The target is the putative selenium metabolism protein YedF from Coriobacteriia, possibly just one domain of it.

Target sequence: MSTCGCSHHNEAAQTADCNYVLFLSKDHLGEGAEELGKTLIAMALHTIAESGELPRYVLLMNSGVKLVAGSENEEAARWLQVMADNGTPVLSCGTCLNYYELGEALHVGEKSTMPAIMEHLRHADKVITL

Starting minibinder sequence: PSAAEIEQVRQEAIALLEDMIASFIAQGAPEKDIQEIREALNLIKNKNLSPREMYEVLSDLIDSHSIMERASREQRRRMNKPLRILREMIAQ

This is the structural model for those sequences.
Amino acid sequence: MSTCGCSHHNEAAQTADCNYVLFLSKDHLGEGAEELGKTLIAMALHTIAESGELPRYVLLMNSGVKLVAGSENEEAARWLQVMADNGTPVLSCGTCLNYYELGEALHVGEKSTMPAIMEHLRHADKVITL
Amino acid sequence: PSAAEIEQVRQEAIALLEDMIASFIAQGAPEKDIQEIREALNLIKNKNLSPREMYEVLSDLIDSHSIMERASREQRRRMNKPLRILREMIAQ
């Protein structure tokens, strides 16, 4: 029986390795006011980083790579760094980093490839997309 | 980057890869995965590898779902430091 260590029926804030993947395809949460969306995604990442229920992987594509490269959202990068420091691989699409000319400005995690990112997504028990 | 800094990160990567090989053997991981880590270890032990080449060797392991899924959370954490240091050396 393979179960996620982040069960709602167990103690909250467990540090067990949970089998969900966090997929970040944008540098903001939802569609609406851009500044609000950037604030909300930083708040969501903060909540996850302090939950004790960390994702198996954080996968970033498209404008989501701006959360870990450059300087547009230092708060979001901080919480992603906390996840990385606790053993969650934070993987960014290399093509996307190159598009934004951020390949040399990656602050959190590592570059990855479309095949690898898709494989992590396909094998996840749960994918949370923000 | 100095030769001493490069040697330090090489030794940290070697220690991690040796631990991963032992761990994967103990858990009965597929021989293909163990062999891939062994090949990475042999390459990293080559003192002629540049920081960029060492980074590429370790990055190939990160791109393997099979290997990363079997690595413990602590082993995944230990990978962060060598990769970050090598990235910083390449950016110089």

All structures and binding outcomes here are computed predictions, not measurements.

What does R73F+N80D do in the binder's fifth helix? It is predicted to be strongly deleterious, so the starting design remains the baseline, the best design so far. Binder Arg73 hydrogen-bonds to the target's Thr88 and Asn86 backbone, and binder Asn80 to the target's Ala84 backbone. Neither new side chain can normally donate such bonds, which may explain why the variant cannot be placed reliably.

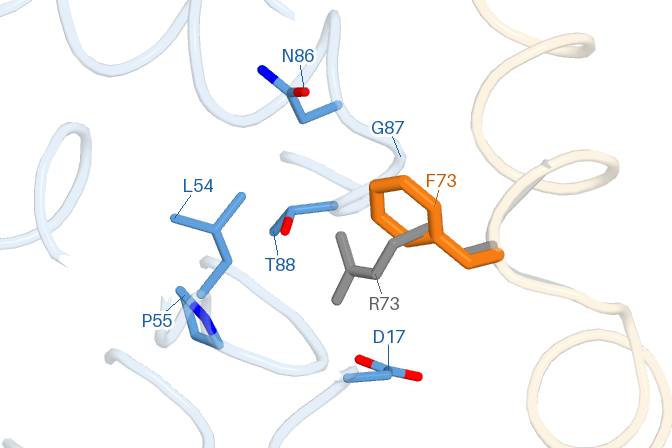
R73F, laid onto the starting pose near target Asn86, Gly87 and Thr88, with the old side chain gray, the new one orange and target residues blue. These views use one predicted model apiece and draw its polar contacts as dashes; the description keeps to bonds found in a majority of the models.

How does H65N+R73S fare? It ranks far lower and is dropped. His65, in the binder's fourth helix, nestles among the target's Tyr57, Glu119, His120 and His123. Both replacements are smaller, and serine lacks arginine's reach. No dependable binding arrangement emerges, and neither change can be blamed alone.

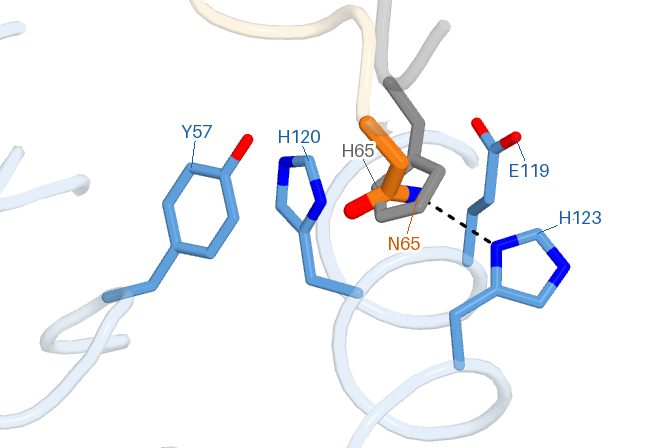
H65N beside target Tyr57, Glu119, His120 and His123.

What about D63S+M68I, in the binder's third and fourth helices? The pair is predicted to be deleterious, and the baseline stands. Binder Asp63 hydrogen-bonds to target Ser112, whereas Ser63 here only grazes the surface. Binder Met68 lies against target Tyr57 and Pro89, but the shorter, branched isoleucine keeps only Tyr57. Binder His65 and Glu69 also lose interactions with that tyrosine, suggesting a looser fit.

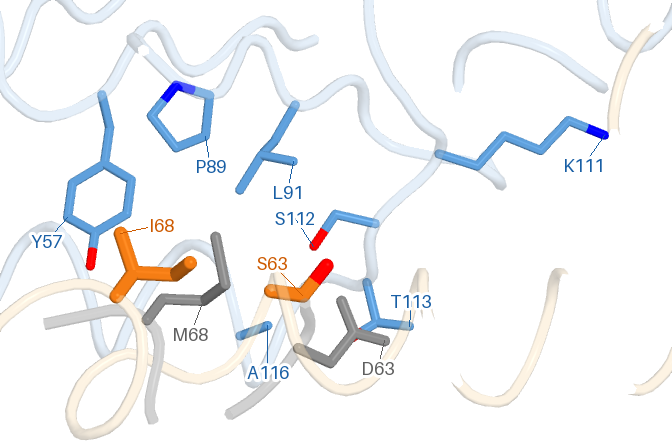
D63S+M68I with target Tyr57, Pro89, Ser112 and Ala116.

Where does Y55R+D63S rank? Far higher, and it becomes the baseline. In the binder's third helix, Arg55 replaces tyrosine's hydrogen bond to target Glu110 with a salt bridge. This time binder Ser63 hydrogen-bonds to target Ser112 and, through a backbone interaction, to His120. Binder Ser59 also gains a hydrogen bond to target Glu110, and binder Arg52 pairs with target Glu104. Added positive charge plausibly suits this acidic patch, though the two changes are not separated here.

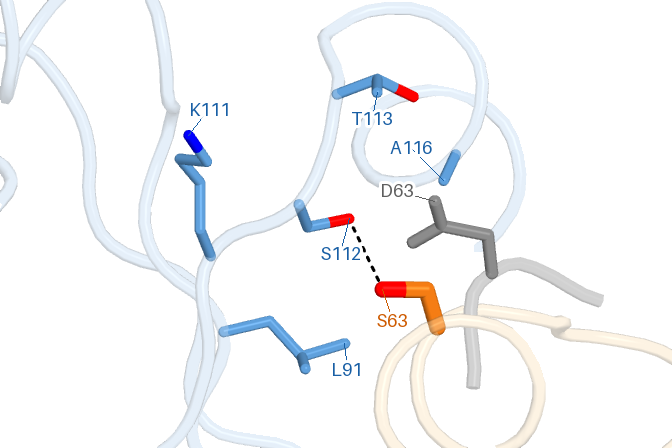
D63S near target Leu91, Ser112 and Ala116.

What follows from R87N, near the binder's C-terminus? The variant ranks much lower and is set aside. Binder Arg87 bridges to target Glu110, hydrogen-bonds to the backbone of His107 and Gly109, and rests against Val108. Asparagine manages only a hydrogen bond to Glu110, so arginine's length and charge both appear useful.

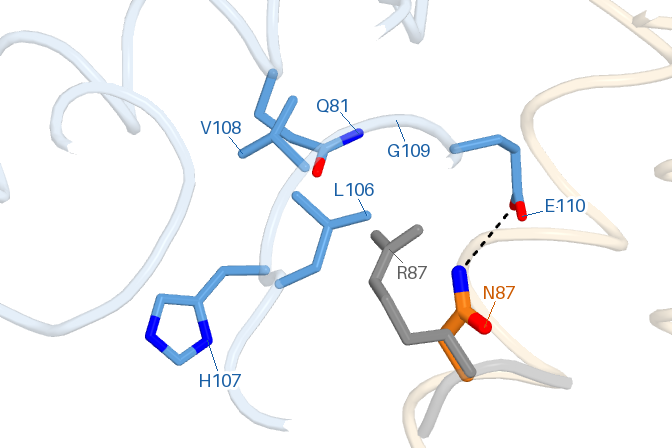
R87N with target His107, Val108, Gly109 and Glu110.

What is the effect of the charge reversal R55E? It is predicted to be severely deleterious, and Arg55 stays. The binder's salt bridge to target Glu110 would become a meeting of two negative charges. That repulsion is a likely reason the variant finds no convincing position on the target.

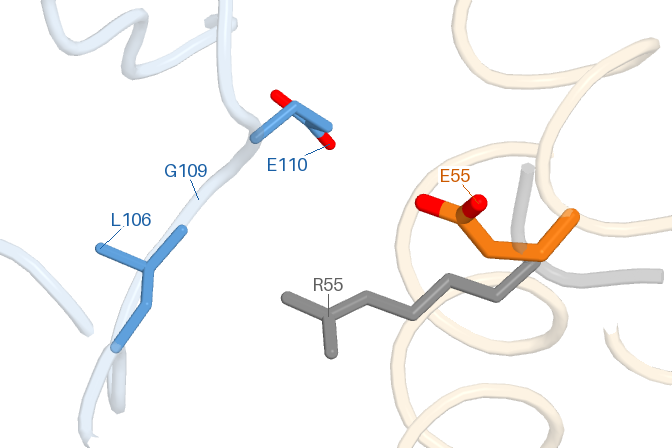
R55E near target Leu106, Gly109 and Glu110.

And R77D, in the binder's fifth helix? This variant ranks far below the baseline and is discarded. Binder Arg77 lies along target Asp85, Asn86 and Gly87, while aspartate makes just a backbone hydrogen bond to Gly87. Binder Arg73 loses contacts too. A short acidic side chain probably covers this stretch poorly and may be repelled by Asp85.

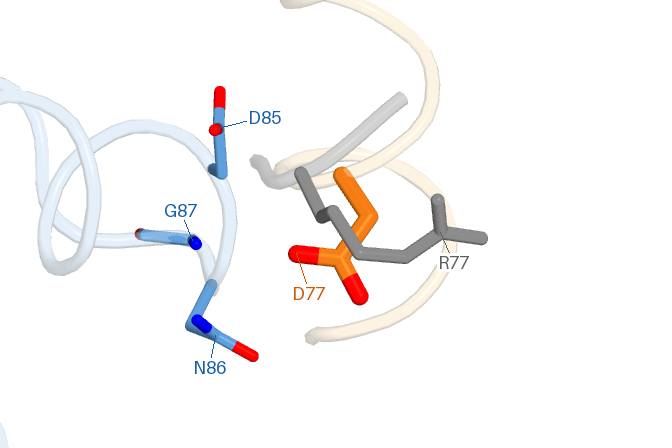
R77D beside target Asp85, Asn86 and Gly87.

How does R52K compare? It is predicted to be about neutral, and the baseline keeps its arginine. Binder Arg52 forms a salt bridge with target Glu104, whereas lysine has no lasting contact with the target. That bridge therefore seems dispensable, at least while the positive charge remains.

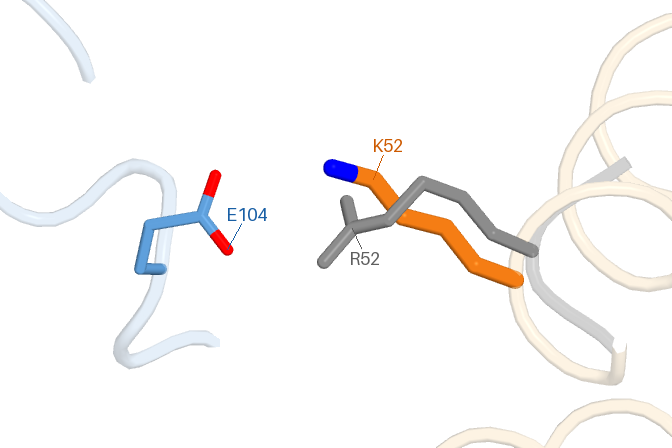
R52K near target Glu104.

What happens with R76N+R84E in the binder's fifth helix? The variant ranks lower and is not kept. Binder Asn76 preserves arginine's contact with target Gly87 and Pro89 and avoids the like charge of Arg56, but loses a salt bridge to Asp17. Binder Glu84 gives up the bridge to target Asp85 and merely brushes Gln81. The lost charge pairs may outweigh any relief from repulsion.

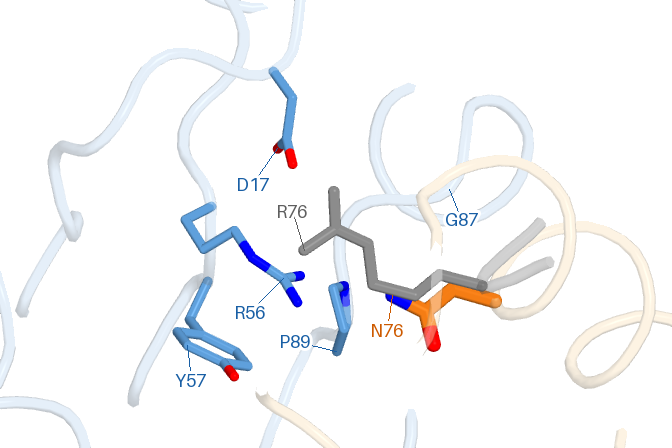
R76N with target Asp17, Arg56, Gly87 and Pro89.

What does L83K do in the same helix? It is predicted to be highly deleterious, so leucine stays. Binder Leu83 rests against target Glu110, and lysine keeps that contact while adding a salt bridge. Elsewhere, binder Arg55 loses its close fit against Glu110 and binder Ile62 its contact with target Pro89. Perhaps another charge crowds a glutamate already served by two arginines, but the local contacts do not explain so large a drop.

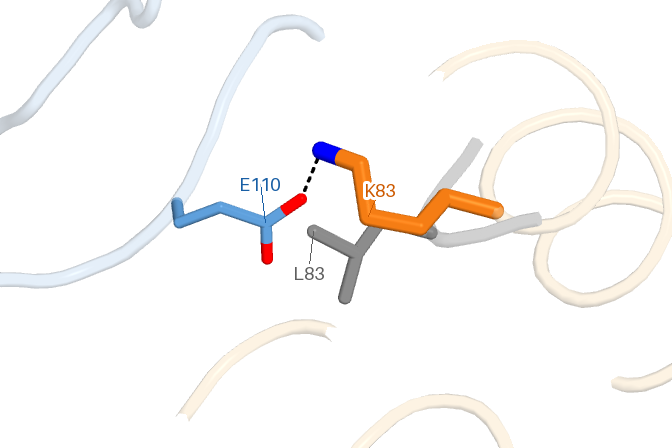
L83K beside target Glu110.

How does R55I+R77H turn out? It ranks far lower, leaving the baseline in place. Binder Ile55 cannot pair with target Glu110, and binder His77 is shorter than the arginine lying along target Asp85 to Gly87, and usually uncharged. The complex cannot be modelled with confidence, and either change could be responsible.

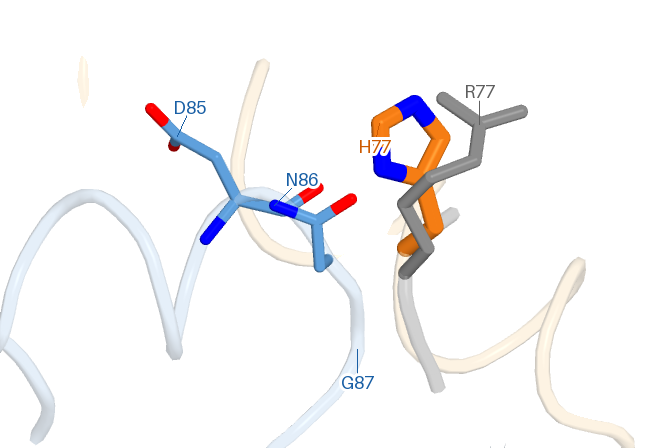
R77H near target Asp85, Asn86 and Gly87.

What comes of N80Y+R84K? A strongly deleterious effect is predicted, and neither change is kept. Binder Asn80 hydrogen-bonds to the backbone of target Ala84 and Thr88, while the bulky tyrosine leans on Ala84 and Pro89 without those bonds. Binder Lys84, although still positive, loses the bridge to target Asp85 and only skims Gln81. The added surface contact apparently cannot make up for the polar interactions.

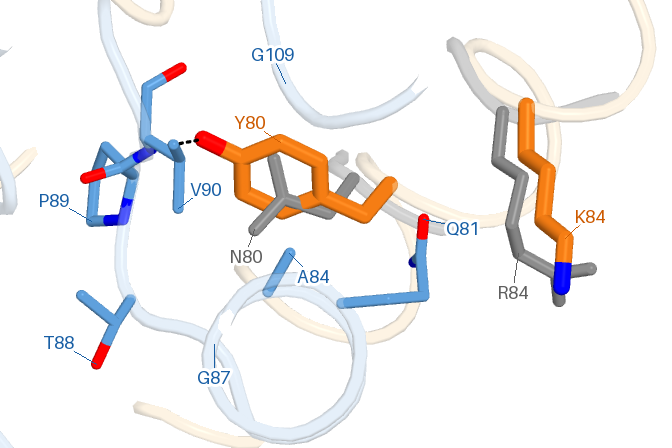
N80Y+R84K with target Gln81, Ala84, Thr88 and Pro89.

How does I62Y fare in the binder's third helix? It is predicted to be beneficial and joins Y55R+D63S in the baseline. Binder Ile62 touches target Pro89 and Glu110. Tyrosine retains both, extends to Leu91 and hydrogen-bonds to the backbone of Val90. Its ring probably covers this partly nonpolar strand more fully, while its hydroxyl offers a polar anchor.

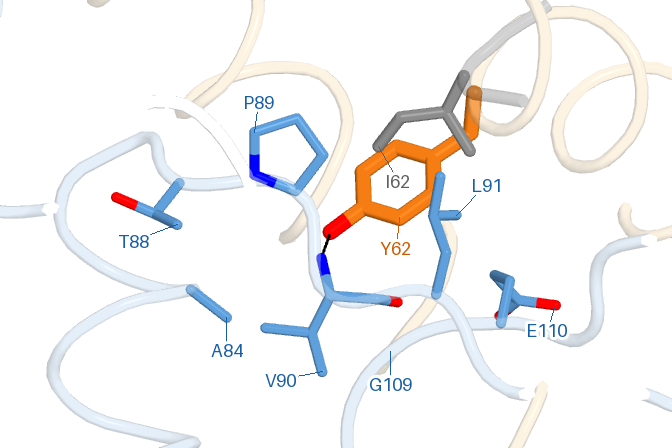
I62Y with target Pro89, Val90, Leu91 and Glu110.

Where does M68R+R76E fall? Far below the baseline, which is retained. Binder Met68 provides a nonpolar contact with target Tyr57, and binder Arg76 pairs with target Asp17. The changes put a charge at the first site and reverse the charge at the second. Either could explain why no reliable docked arrangement appears.

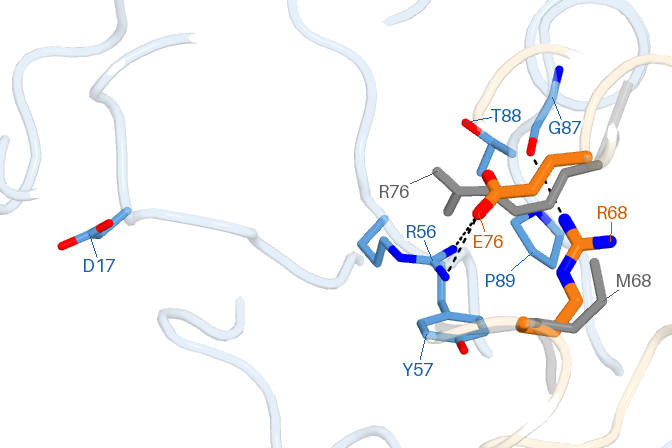
M68R+R76E near target Asp17, Arg56, Tyr57 and Pro89.

What does R55Y, a return to the starting residue, do? It ranks much lower, and Arg55 is kept. Binder Tyr55 touches and hydrogen-bonds to target Glu110 but cannot form a salt bridge. Binder Ser59 loses its hold on Glu110, and binder Tyr62 its bond to target Val90. Because Ser63 is still present, this variant isolates the value of arginine, whose charge is the likeliest advantage over tyrosine, glutamate and isoleucine.

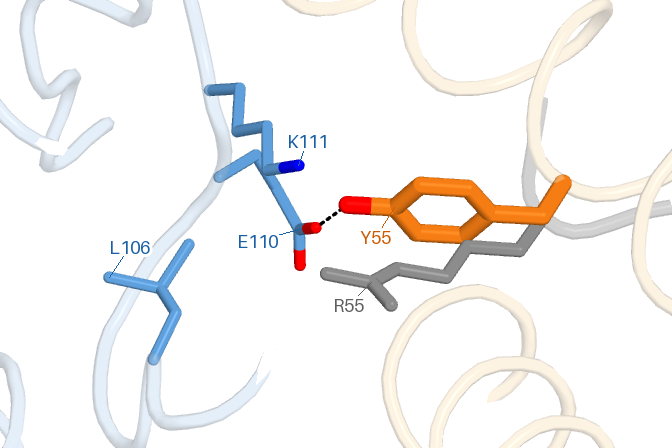
R55Y near target Leu106, Glu110 and Lys111.

What about H65P+E69D in the binder's fourth helix? The pair is predicted to be roughly neutral and is not adopted. Binder Pro65 keeps contact with target Glu119 and His120, trading Tyr57 and His123 for Ala116. Binder Asp69 loses glutamate's salt bridge to target Arg56, but retains the hydrogen bonds to Arg56 and Tyr57 and adds one to His123. Gains and losses seem to balance, and proline may be tolerated because it sits near the start of the helix.

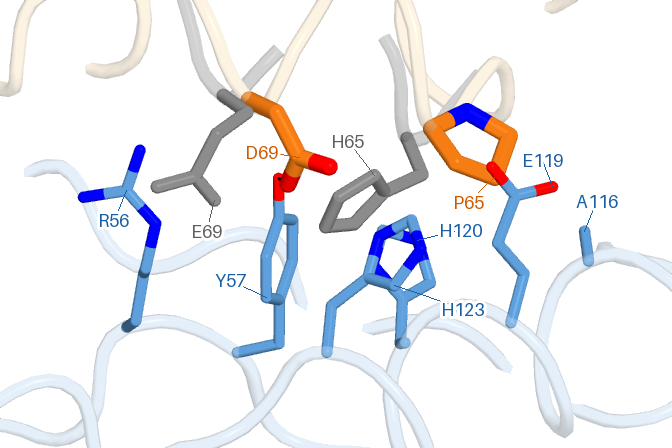
H65P+E69D with target Arg56, Tyr57, Ala116, Glu119, His120 and His123.

How does E69L+L83H compare? It ranks far lower and is dropped. Binder Leu69 keeps only a backbone hydrogen bond with target Arg56, losing the salt bridge and the bonds to Tyr57. Binder His83 adds a hydrogen bond to target Glu110, yet, as with lysine, the extra polar contact brings no overall gain. Either change may carry the cost.

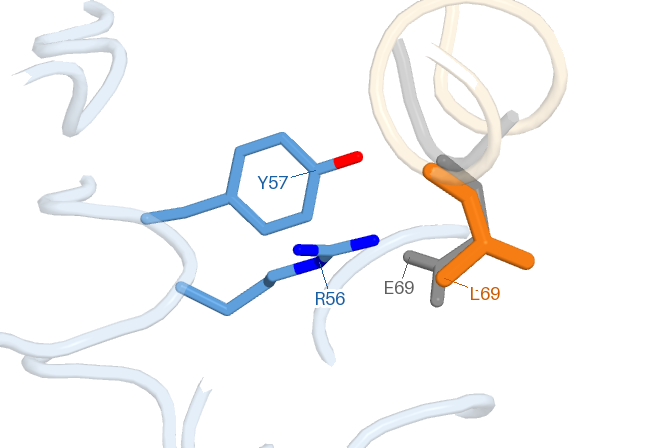
E69L beside target Arg56 and Tyr57.

What is the effect of E69Q+R77N? It is predicted to be strongly deleterious, so the baseline holds. Binder Gln69 retains the backbone hydrogen bonds with target Arg56 and Tyr57, but loses the salt bridge and the additional bond to Tyr57. Binder Asn77 makes only glancing contact with target Asp85 and Asn86, where arginine lies snugly. Charge at 69, reach at 77 or both may matter.

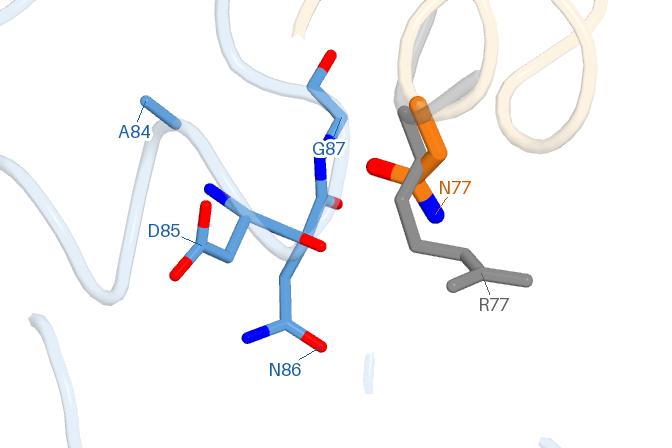
R77N near target Ala84, Asp85, Asn86 and Gly87.

The best design overall carries Y55R+I62Y+D63S. It ranks far higher than the starting design, and its interface is predicted with confidence.

Final sequence: PSAAEIEQVRQEAIALLEDMIASFIAQGAPEKDIQEIREALNLIKNKNLSPREMREVLSDLYSSHSIMERASREQRRRMNKPLRILREMIAQ

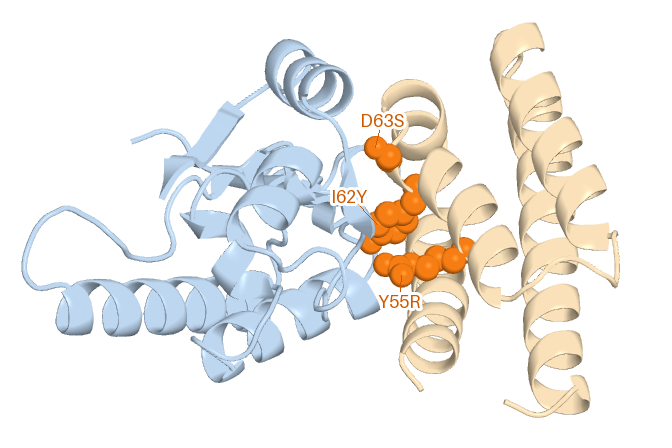
The final complex, with the target pale blue, the binder pale orange and side chains that differ from the start as orange spheres.

The predictions favor a binder that surrounds target Glu110 with arginines at 55 and 87, a hydrogen-bonding serine at 59 and a nonpolar leucine at 83. Next to these, they favor tyrosine at binder position 62, covering target Pro89 and Leu91 and bonding to the Val90 backbone. Binder Ser63 fits beside target Ser112, though its own contribution is never isolated.

Along the target's Ala84 to Pro89 stretch and nearby Asp17, the predictions favor a long, positive side chain at binder position 77. Arginines at 73, 76 and 84 and a small hydrogen-bond donor at 80 also appear useful, on the weaker evidence of paired changes. Similar evidence supports methionine at 68 and an acidic residue at 69, facing target Tyr57 and Arg56. Binder position 52 accepts lysine, and 65 accepts proline alongside Asp69.

The predictions disfavor acidic binder residues facing target Glu110 or Asp85, shorter replacements for Arg77 or Arg87, and charged or polar residues at binder position 83. An extra salt bridge alone does not ensure better predicted binding.